Antibody Fv variants against methionine--tRNA ligase

Target, methionine--tRNA ligase: MVTIEDFSKIELRIGKIVEVEDLEGAKKPIYAMKVDLGELGIRSIAAGIKDVYSKEQLLGKRVVVVANLDPKRIANFVSEGMVLAAEDESGISLLGPDKELMPGSRVR

Starting Fv, with each chain numbered sequentially: VH: QVQLVQSGAEVKKPGASVKVSCKASGYTFTKLVMNWMRQAPGQGLEWMGWIVLGTRGTTYADKFQGRVTFTLDTSISTAYMELSRLRSDDTAVYYCAREISESEYYPPHDEIWGQGTLVTVSS VL: DVVMTQSPLSLPVTLGQPASISCRSSQSVEDEYGFTELHWYLQKPGQSPQLLIYLASNRASGVPDRFSGSGSGTDFTLKISRVEAEDVGVYYCMQDLRRPFTFGQGTKLEIK

Here is the predicted structure of the unmutated complex.
Amino acid sequence: MVTIEDFSKIELRIGKIVEVEDLEGAKKPIYAMKVDLGELGIRSIAAGIKDVYSKEQLLGKRVVVVANLDPKRIANFVSEGMVLAAEDESGISLLGPDKELMPGSRVR
Amino acid sequence: QVQLVQSGAEVKKPGASVKVSCKASGYTFTKLVMNWMRQAPGQGLEWMGWIVLGTRGTTYADKFQGRVTFTLDTSISTAYMELSRLRSDDTAVYYCAREISESEYYPPHDEIWGQGTLVTVSS
Amino acid sequence: DVVMTQSPLSLPVTLGQPASISCRSSQSVEDEYGFTELHWYLQKPGQSPQLLIYLASNRASGVPDRFSGSGSGTDFTLKISRVEAEDVGVYYCMQDLRRPFTFGQGTKLEIK
Repeated sequence: MVTIEDFSKIELRIGKIVEVEDLEGAKKPIYAMKVDLGELGIRSIAAGIKDVYSKEQLLGKRVVVVANLDPKRIANFVSEGMVLAAEDESGISLLGPDKELMPGSRVR
Repeated sequence: QVQLVQSGAEVKKPGASVKVSCKASGYTFTKLVMNWMRQAPGQGLEWMGWIVLGTRGTTYADKFQGRVTFTLDTSISTAYMELSRLRSDDTAVYYCAREISESEYYPPHDEIWGQGTLVTVSS
Repeated sequence: DVVMTQSPLSLPVTLGQPASISCRSSQSVEDEYGFTELHWYLQKPGQSPQLLIYLASNRASGVPDRFSGSGSGTDFTLKISRVEAEDVGVYYCMQDLRRPFTFGQGTKLEIK
């Protein structure tokens, strides 16, 4: 059982993807991205979405970011957050705002 | 030629604190981590944690949580590890280390370690 | 914690002969992106550790090709095809996938 106090520990923000690169040597379909979180700065974030999104589709896209995860090193790339996605039988889709919002906007 | 030069050996009493410096030369500011390890006399290596040089985000091994602090002074390219409430079993050589790669998008192809700092804790 | 178990712990070798060191992890050290976060280090007498092999099988810069790493999942091997005098020291495997990052106990290689 998760309380509202537990959920409140997770910091969710709107990010704008500003850079998308391949991660050399990866065996899974992963991108290394830079995501603009406004006042929180630009974050490096890895995501396993290369088989469903092109770099062109991702650049400029607004996404929901978990901004307070412990950093995770993937080979040499330090991932400083997580983009949220949903998945069903038809594939993976990134979560984002219905309307365009500024990078760094709070999610609640 | 990236080099990590650590501060000199220290002798401390139980209950005291020690602060070890690790000065980098060559490449000073990147999106890399600085790891801290220690090695008790005649023993193997133990990871203490890391600091992300770009964001100053820290991760500490649970064993040291609450007693260790990693900090940076980017103006002089120096990382610090401070260990408090010292015990005799904290006697060890303390190392800083960082990875070398062509970019953050490539696996590291090398690693640079400091020369080590002996900290002796005796009553 | 991921336990890294090395064997043998002591490895006397005749100069010019091959050597082999085993490392077993208590859990898989392969991440969700297919990187195997298993590395080998050599600590020569009186020196800091130095990286030999990264990501299970890649030689670090300047490491002679007589060193090779192999393995997957939980079982890994470091091989030296022809031991030279400069190879003396303690060899460690290390995983940096799961916190805390952990080292094996070490294998002391010496010339007999």

All structures and binding outcomes below are computed predictions, with no measurements behind them.

1. With histidine in place of both heavy-chain Tyr105 and light-chain Phe35, predicted affinity decreases relative to the starting design, which serves as the reference. Tyr105 hydrogen-bonds to target Glu19 and rests against target Glu21, Ala32 and Phe77, while Phe35 covers target Leu23, Gly25, Ala26, Ile74 and Ala75. The variant cannot be placed reliably on the target, so its contacts are unknown. A smaller, more polar ring may fill either site less well.

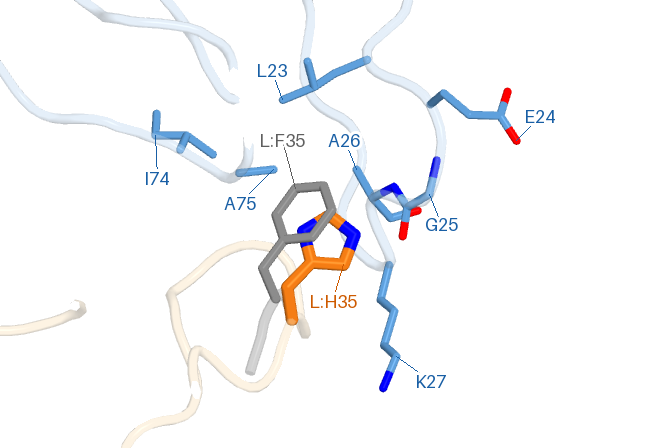
Histidine (orange) in place of light-chain Phe35 (gray), overlaid on the reference pose, with target residues in blue, including Leu23, Ile74 and Ala75. Throughout, dashed lines are the polar contacts of just the one model drawn; the text follows the consensus of the predictions, so the two can differ.

2. Aspartate in place of heavy-chain Ser103, with isoleucine in place of light-chain Tyr33, gives a predicted regression from the reference. Ser103 has a backbone hydrogen bond with target Asn76. Tyr33 pairs its backbone with those of target Lys27 and Lys28 and lies against target Ile30 and Ile74. No dependable pose emerges; the branched isoleucine may fit poorly, or the added charge may be responsible.

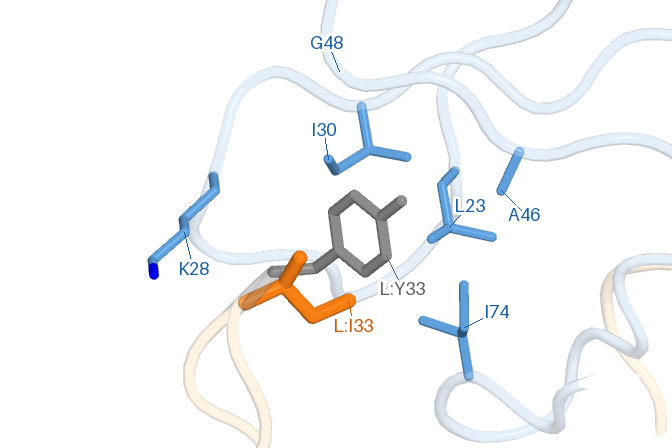
Isoleucine in place of light-chain Tyr33, near target Lys28, Ile30 and Ile74.

3. The design with glycine in place of heavy-chain Glu104 underperforms the reference in predicted binding. The glutamate forms a salt bridge with target Lys34 and contacts target Phe77. Although the variant's binding mode is uncertain, glycine has no side chain to do either job, and it may also loosen the CDR-H3 loop.

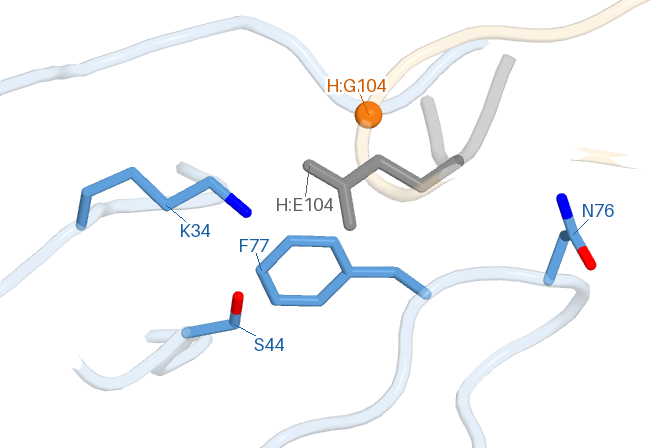
Glycine in place of heavy-chain Glu104, overlaid on the reference pose beside target Lys34 and Phe77.

4. The variant with leucine in place of heavy-chain Tyr106 and isoleucine in place of light-chain Tyr33 is predicted to lose affinity. In the reference, Tyr106 touches target Glu24 and makes a backbone hydrogen bond with target Asn76, while Tyr33 meets target Ile30 and Ile74. The new complex is too uncertain to interpret. Isoleucine 33 is shared with design 2, which makes it a suspect, but neither design isolates it.

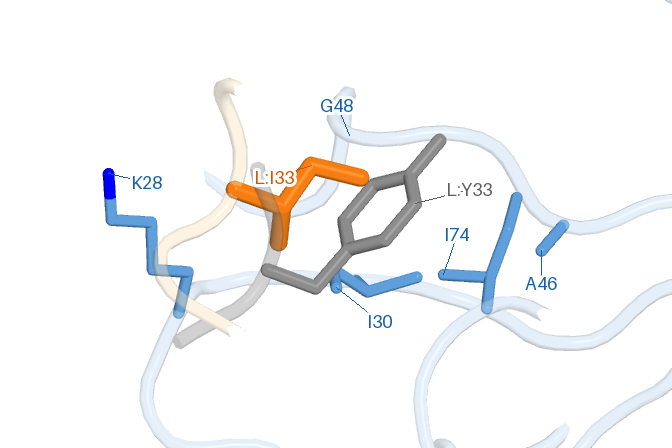
Isoleucine in place of light-chain Tyr33, with target Ile30, Gly48 and Ile74.

5. As a result of isoleucine in place of heavy-chain Val52 and serine in place of light-chain Phe35, computed affinity decreases. Val52 sits against target Pro71 and Val78, and Phe35 spans the largely nonpolar patch around target Leu23 and Ile74. Exchanging that ring for a small hydroxyl side chain is the more drastic edit, but without a trustworthy pose, crowding by the isoleucine cannot be excluded.

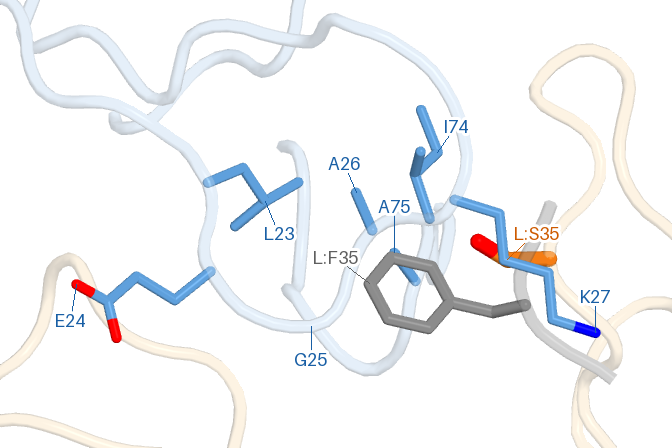
Serine in place of light-chain Phe35, near target Leu23, Ala26 and Ile74.

6. Histidine in place of heavy-chain Ser101, with lysine in place of light-chain Glu37, is modelled as a step back from the reference. Ser101 hydrogen-bonds to target Asn76, and Glu37 to the backbone of target Ala75. The replacements cannot be positioned with confidence. Histidine may be too bulky for the serine site, and lysine would bring positive charge near target Arg73.

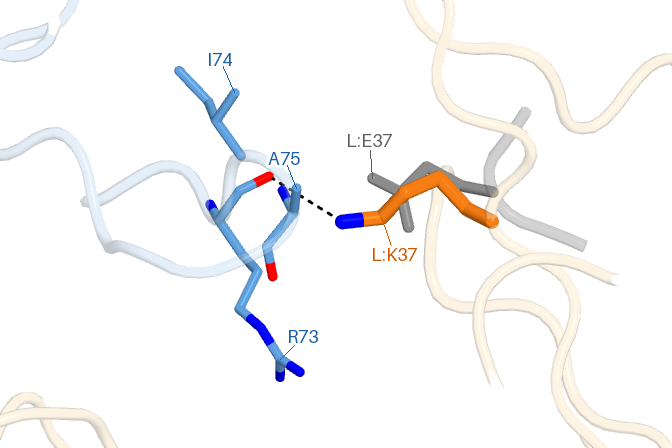
Lysine in place of light-chain Glu37, with target Arg73, Ile74 and Ala75.

7. With glutamine in place of heavy-chain Glu104 and tyrosine in place of heavy-chain Pro108, predicted binding falls short of the reference. Glutamine keeps the length of glutamate but lacks the charge that pairs with target Lys34. Tyrosine introduces a large ring where the proline rests on target Asn76. Either could be costly, and the modelled complex is not reliable enough to distinguish them.

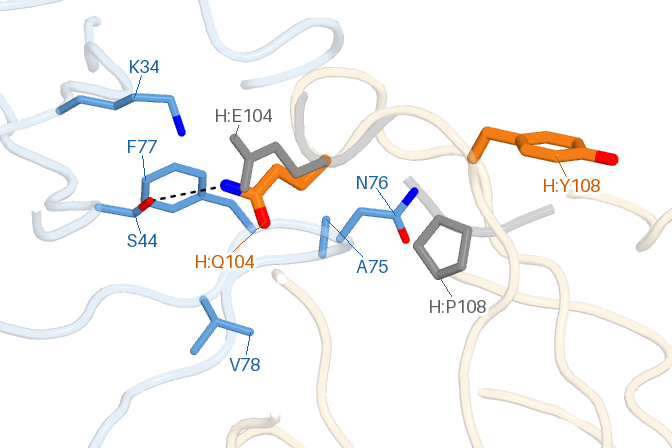
Glutamine in place of heavy-chain Glu104 and tyrosine in place of heavy-chain Pro108, near target Lys34, Asn76 and Phe77.

8. The variant with aspartate in place of both heavy-chain Glu104 and light-chain Glu32 is expected to lose affinity. These glutamates form salt bridges with target Lys34 and Lys72, respectively. Aspartate preserves the charge but is shorter by a methylene group. No clear pose results, which suggests that reach matters at one or both sites.

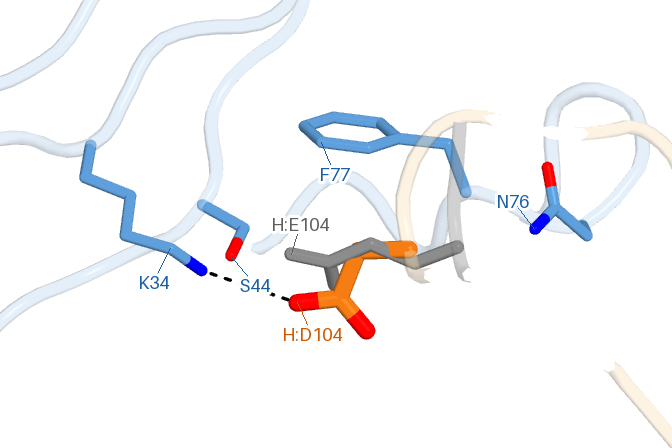
Aspartate in place of heavy-chain Glu104, with target Lys34 and Phe77.

9. As a result of serine in place of heavy-chain Glu104, predicted affinity decreases. The new contacts are undetermined, but a short, neutral side chain cannot form the salt bridge to target Lys34 and offers little surface to target Phe77. Read alongside design 3, this points to loss of the glutamate itself, beyond any flexibility that glycine adds.

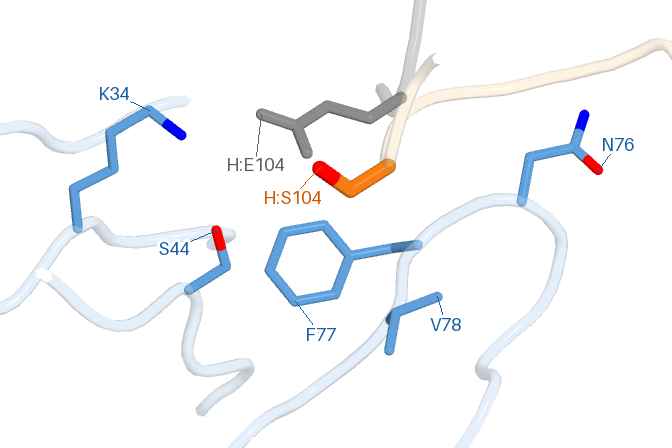
Serine in place of heavy-chain Glu104, near target Lys34, Ser44 and Phe77.

10. Methionine in place of heavy-chain Lys31, with asparagine in place of heavy-chain Glu104, gives a computed regression from the reference. Lys31 lies close to the like-charged target Lys34, so a neutral replacement might ease repulsion. Asparagine, however, gives up the salt bridge to that same lysine. The variant has no well-defined placement, and any benefit from methionine could be masked.

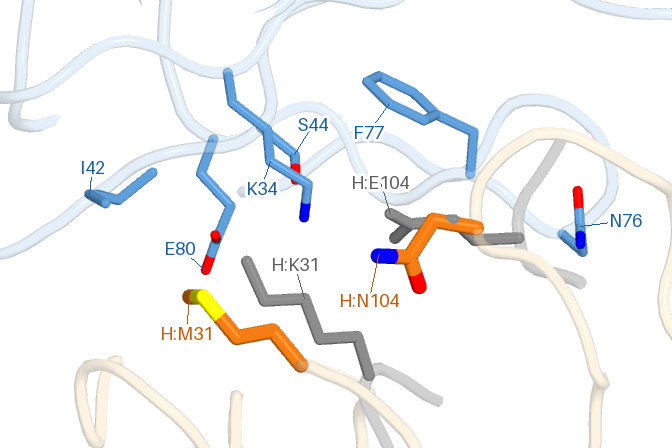
Asparagine in place of heavy-chain Glu104 and methionine in place of heavy-chain Lys31, with target Lys34, Ile42 and Phe77.

11. The design with asparagine in place of light-chain Asp31 and tyrosine in place of light-chain Arg99 far outperforms the reference in predicted binding. Arg99 forms a salt bridge with target Asp70; the tyrosine instead lies against that aspartate and hydrogen-bonds to the backbone of target Pro71. Position 31 stays peripheral, with aspartate grazing target Ile74 and asparagine grazing target Arg73 through Ala75. Elsewhere, heavy-chain Val52 gains contact with target Glu80, and light-chain Leu55 with target Ala75. Packing and a hydrogen bond may be worth more here than the ion pair, although the asparagine could also contribute. Both edits carry forward in the new reference.

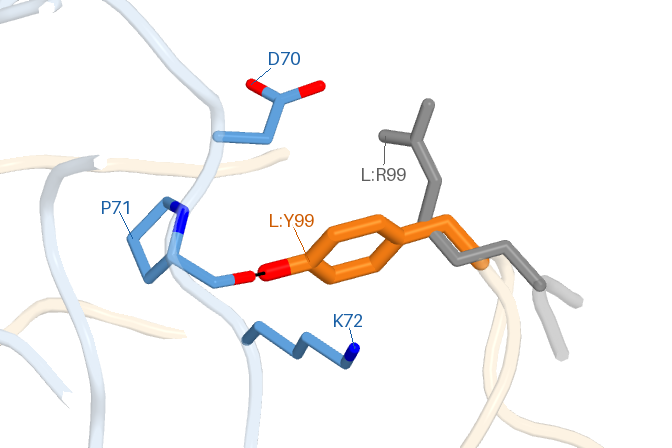
Tyrosine in place of light-chain Arg99, beside target Asp70, Pro71 and Lys72.

12. The variant with leucine in place of heavy-chain Glu104 and methionine in place of heavy-chain Pro107 suffers a large loss of predicted affinity. In the reference, Glu104 pairs with target Lys34 and meets target Phe77 through both packing and a backbone hydrogen bond, while Pro107 contacts target Glu24. No reliable pose is obtained. The missing negative charge fits the earlier results at position 104, though methionine may share responsibility.

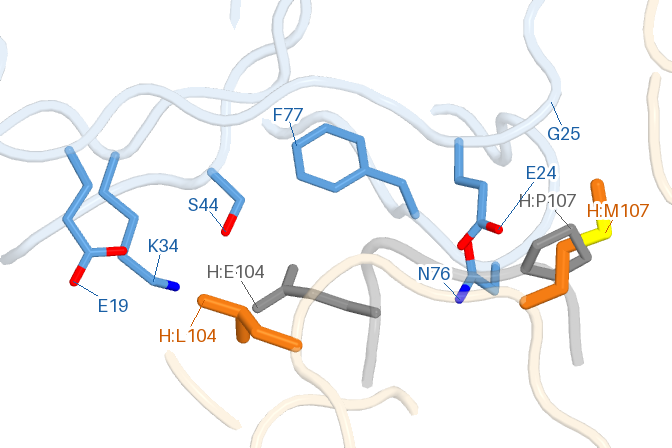
Leucine in place of heavy-chain Glu104 and methionine in place of heavy-chain Pro107, near target Glu24, Lys34 and Phe77.

13. As a result of arginine in place of light-chain Tyr33, computed affinity decreases sharply. The tyrosine lies against target Ile30 and Ile74, with its backbone bonded to target Lys27 and Lys28. The arginine's contacts cannot be established, but a flexible cation is plausibly a poor match for a hydrophobic patch bordered by lysines.

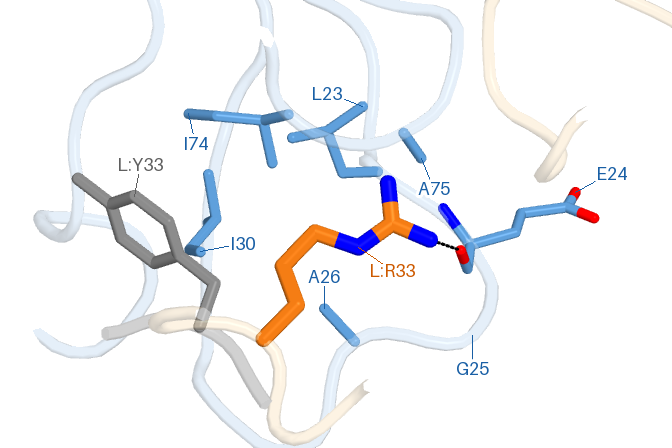
Arginine in place of light-chain Tyr33, with target Leu23, Ile30 and Ile74.

14. Glutamate in place of heavy-chain Pro108 is a large predicted improvement on the reference. Proline only rests against target Asn76, whereas the glutamate residue makes a backbone hydrogen bond with it. Heavy-chain His109 also gains a hydrogen bond to target Asn76, heavy-chain Thr59 gains one to target Asp70, and light-chain Tyr33 now reaches target Gly48. The glutamate forms no salt bridge with the target, so the benefit may come from freeing the backbone and restoring the amide hydrogen that proline lacks. Design 7 also removes this proline, but it adds a bulky ring and gives up heavy-chain Glu104. The glutamate at 108 is kept, and this design becomes the reference.

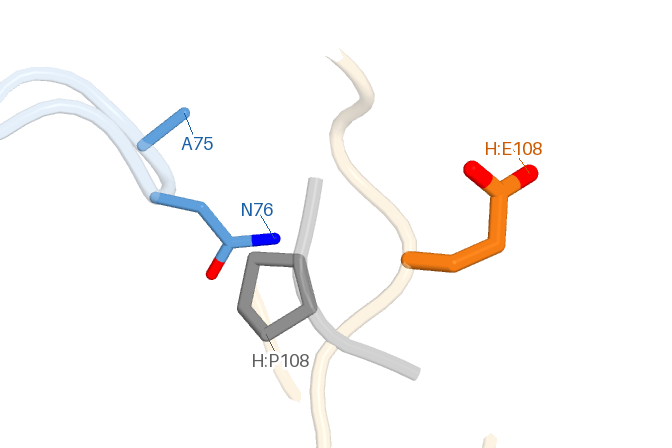
Glutamate in place of heavy-chain Pro108, beside target Ala75 and Asn76.

15. The design with histidine in place of light-chain Tyr33 underperforms the reference in modelled binding. Histidine retains the backbone bonds to target Lys27 and Lys28 and the contacts with target Ile30 and Ile74. It no longer reaches target Gly48, however, and the hydrogen bond from heavy-chain Thr59 to target Asp70 disappears. A smaller ring seems able to preserve the binding mode while filling the site less completely.

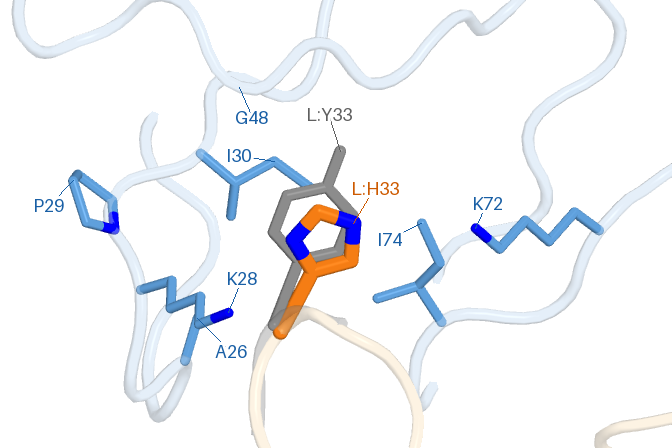
Histidine in place of light-chain Tyr33, near target Lys28, Ile30, Gly48 and Ile74.

16. The variant with arginine in place of heavy-chain Gly57 and leucine in place of heavy-chain Pro107 gains predicted affinity. Glycine scarcely reaches target Glu80, whereas arginine forms a salt bridge with it and hydrogen-bonds to the backbone of target Leu69. It also lies against target Arg43, despite their like charges. Leucine keeps the proline's contact with target Glu24, extends to target Gly25 and adds backbone hydrogen bonds with target Glu24 and Asn76. Heavy-chain His109 now packs against that asparagine too. Both edits add plausible interactions, so neither can be credited alone, and both enter the reference.

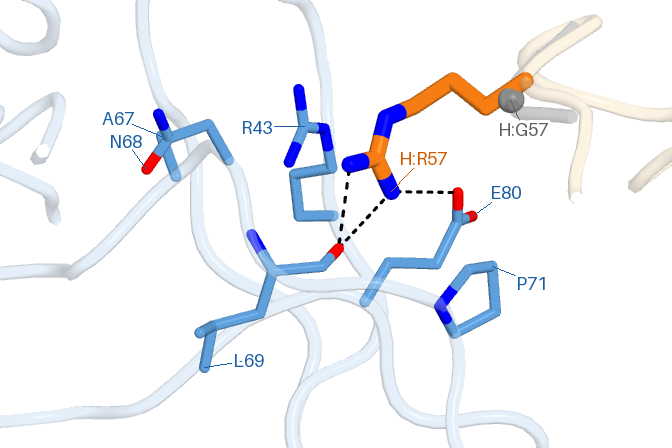
Arginine in place of heavy-chain Gly57, with target Arg43, Leu69 and Glu80.

17. As a result of lysine in place of heavy-chain Thr55 and tryptophan in place of light-chain Asp96, predicted affinity decreases. Thr55 touches and hydrogen-bonds to target Glu80; lysine, despite its complementary charge, only brushes target Gly41, Ile42 and Glu80. Tryptophan stays in contact with target Arg73 but forfeits the aspartate's salt bridge. Heavy-chain Val52 and His109 also lose their packing against target Glu80 and Asn76, respectively, and heavy-chain Thr59 loses its bond to target Asp70. Either edit could account for the decline, and neither is retained.

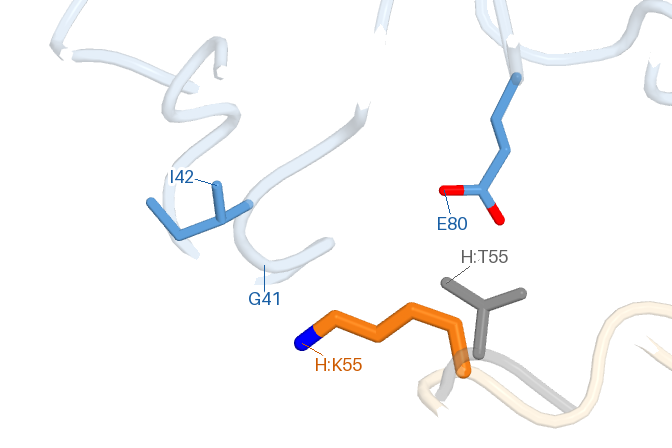
Lysine in place of heavy-chain Thr55, near target Gly41, Ile42 and Glu80.

Design 16 ranks best overall and is predicted to bind far better than the starting Fv. It carries heavy-chain Arg57, Leu107 and Glu108, together with light-chain Asn31 and Tyr99.

Its sequence: VH: QVQLVQSGAEVKKPGASVKVSCKASGYTFTKLVMNWMRQAPGQGLEWMGWIVLGTRRTTYADKFQGRVTFTLDTSISTAYMELSRLRSDDTAVYYCAREISESEYYLEHDEIWGQGTLVTVSS VL: DVVMTQSPLSLPVTLGQPASISCRSSQSVENEYGFTELHWYLQKPGQSPQLLIYLASNRASGVPDRFSGSGSGTDFTLKISRVEAEDVGVYYCMQDLRYPFTFGQGTKLEIK

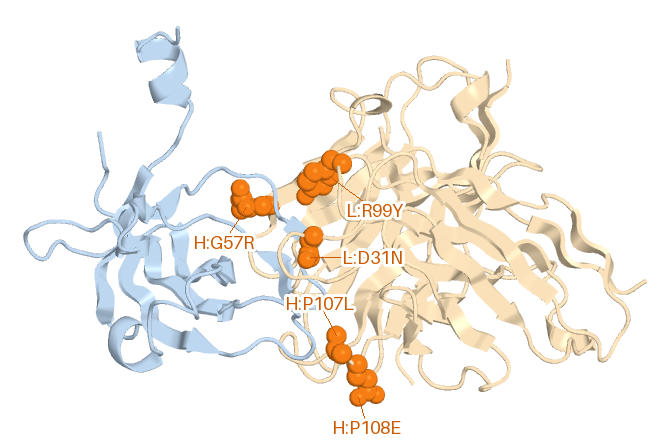
The whole complex of design 16, with the target pale blue, the binder pale orange and side chains that differ from the start as orange spheres.

The predictions favor a binder that surrounds the target segment from Asp70 to Glu80 and also holds the loop from Leu23 to Ile30. Acidic side chains meet the target's basic ones: heavy-chain Glu104 pairs with target Lys34, light-chain Glu32 with target Lys72, and heavy-chain Glu99 and light-chain Asp96 with target Arg73. Large aromatic rings cover the nonpolar patches, at light-chain Tyr33 and Phe35 and heavy-chain Tyr105. Among these, single edits directly support Glu104 and Tyr33, while the others rest on contacts or paired edits.

Around target Asn76, the favored CDR-H3 offers backbone hydrogen bonds, with leucine and glutamate rather than prolines at heavy-chain positions 107 and 108. Light-chain Tyr99 and heavy-chain Arg57, each introduced with a partner edit, bond to the target backbone, and the arginine joins heavy-chain Thr55 in holding target Glu80. The predictions argue against shortening or neutralizing the salt-bridging acids, shrinking the aromatic rings, placing a cation at light-chain position 33, and assuming that an opposite charge will pair simply because it is nearby.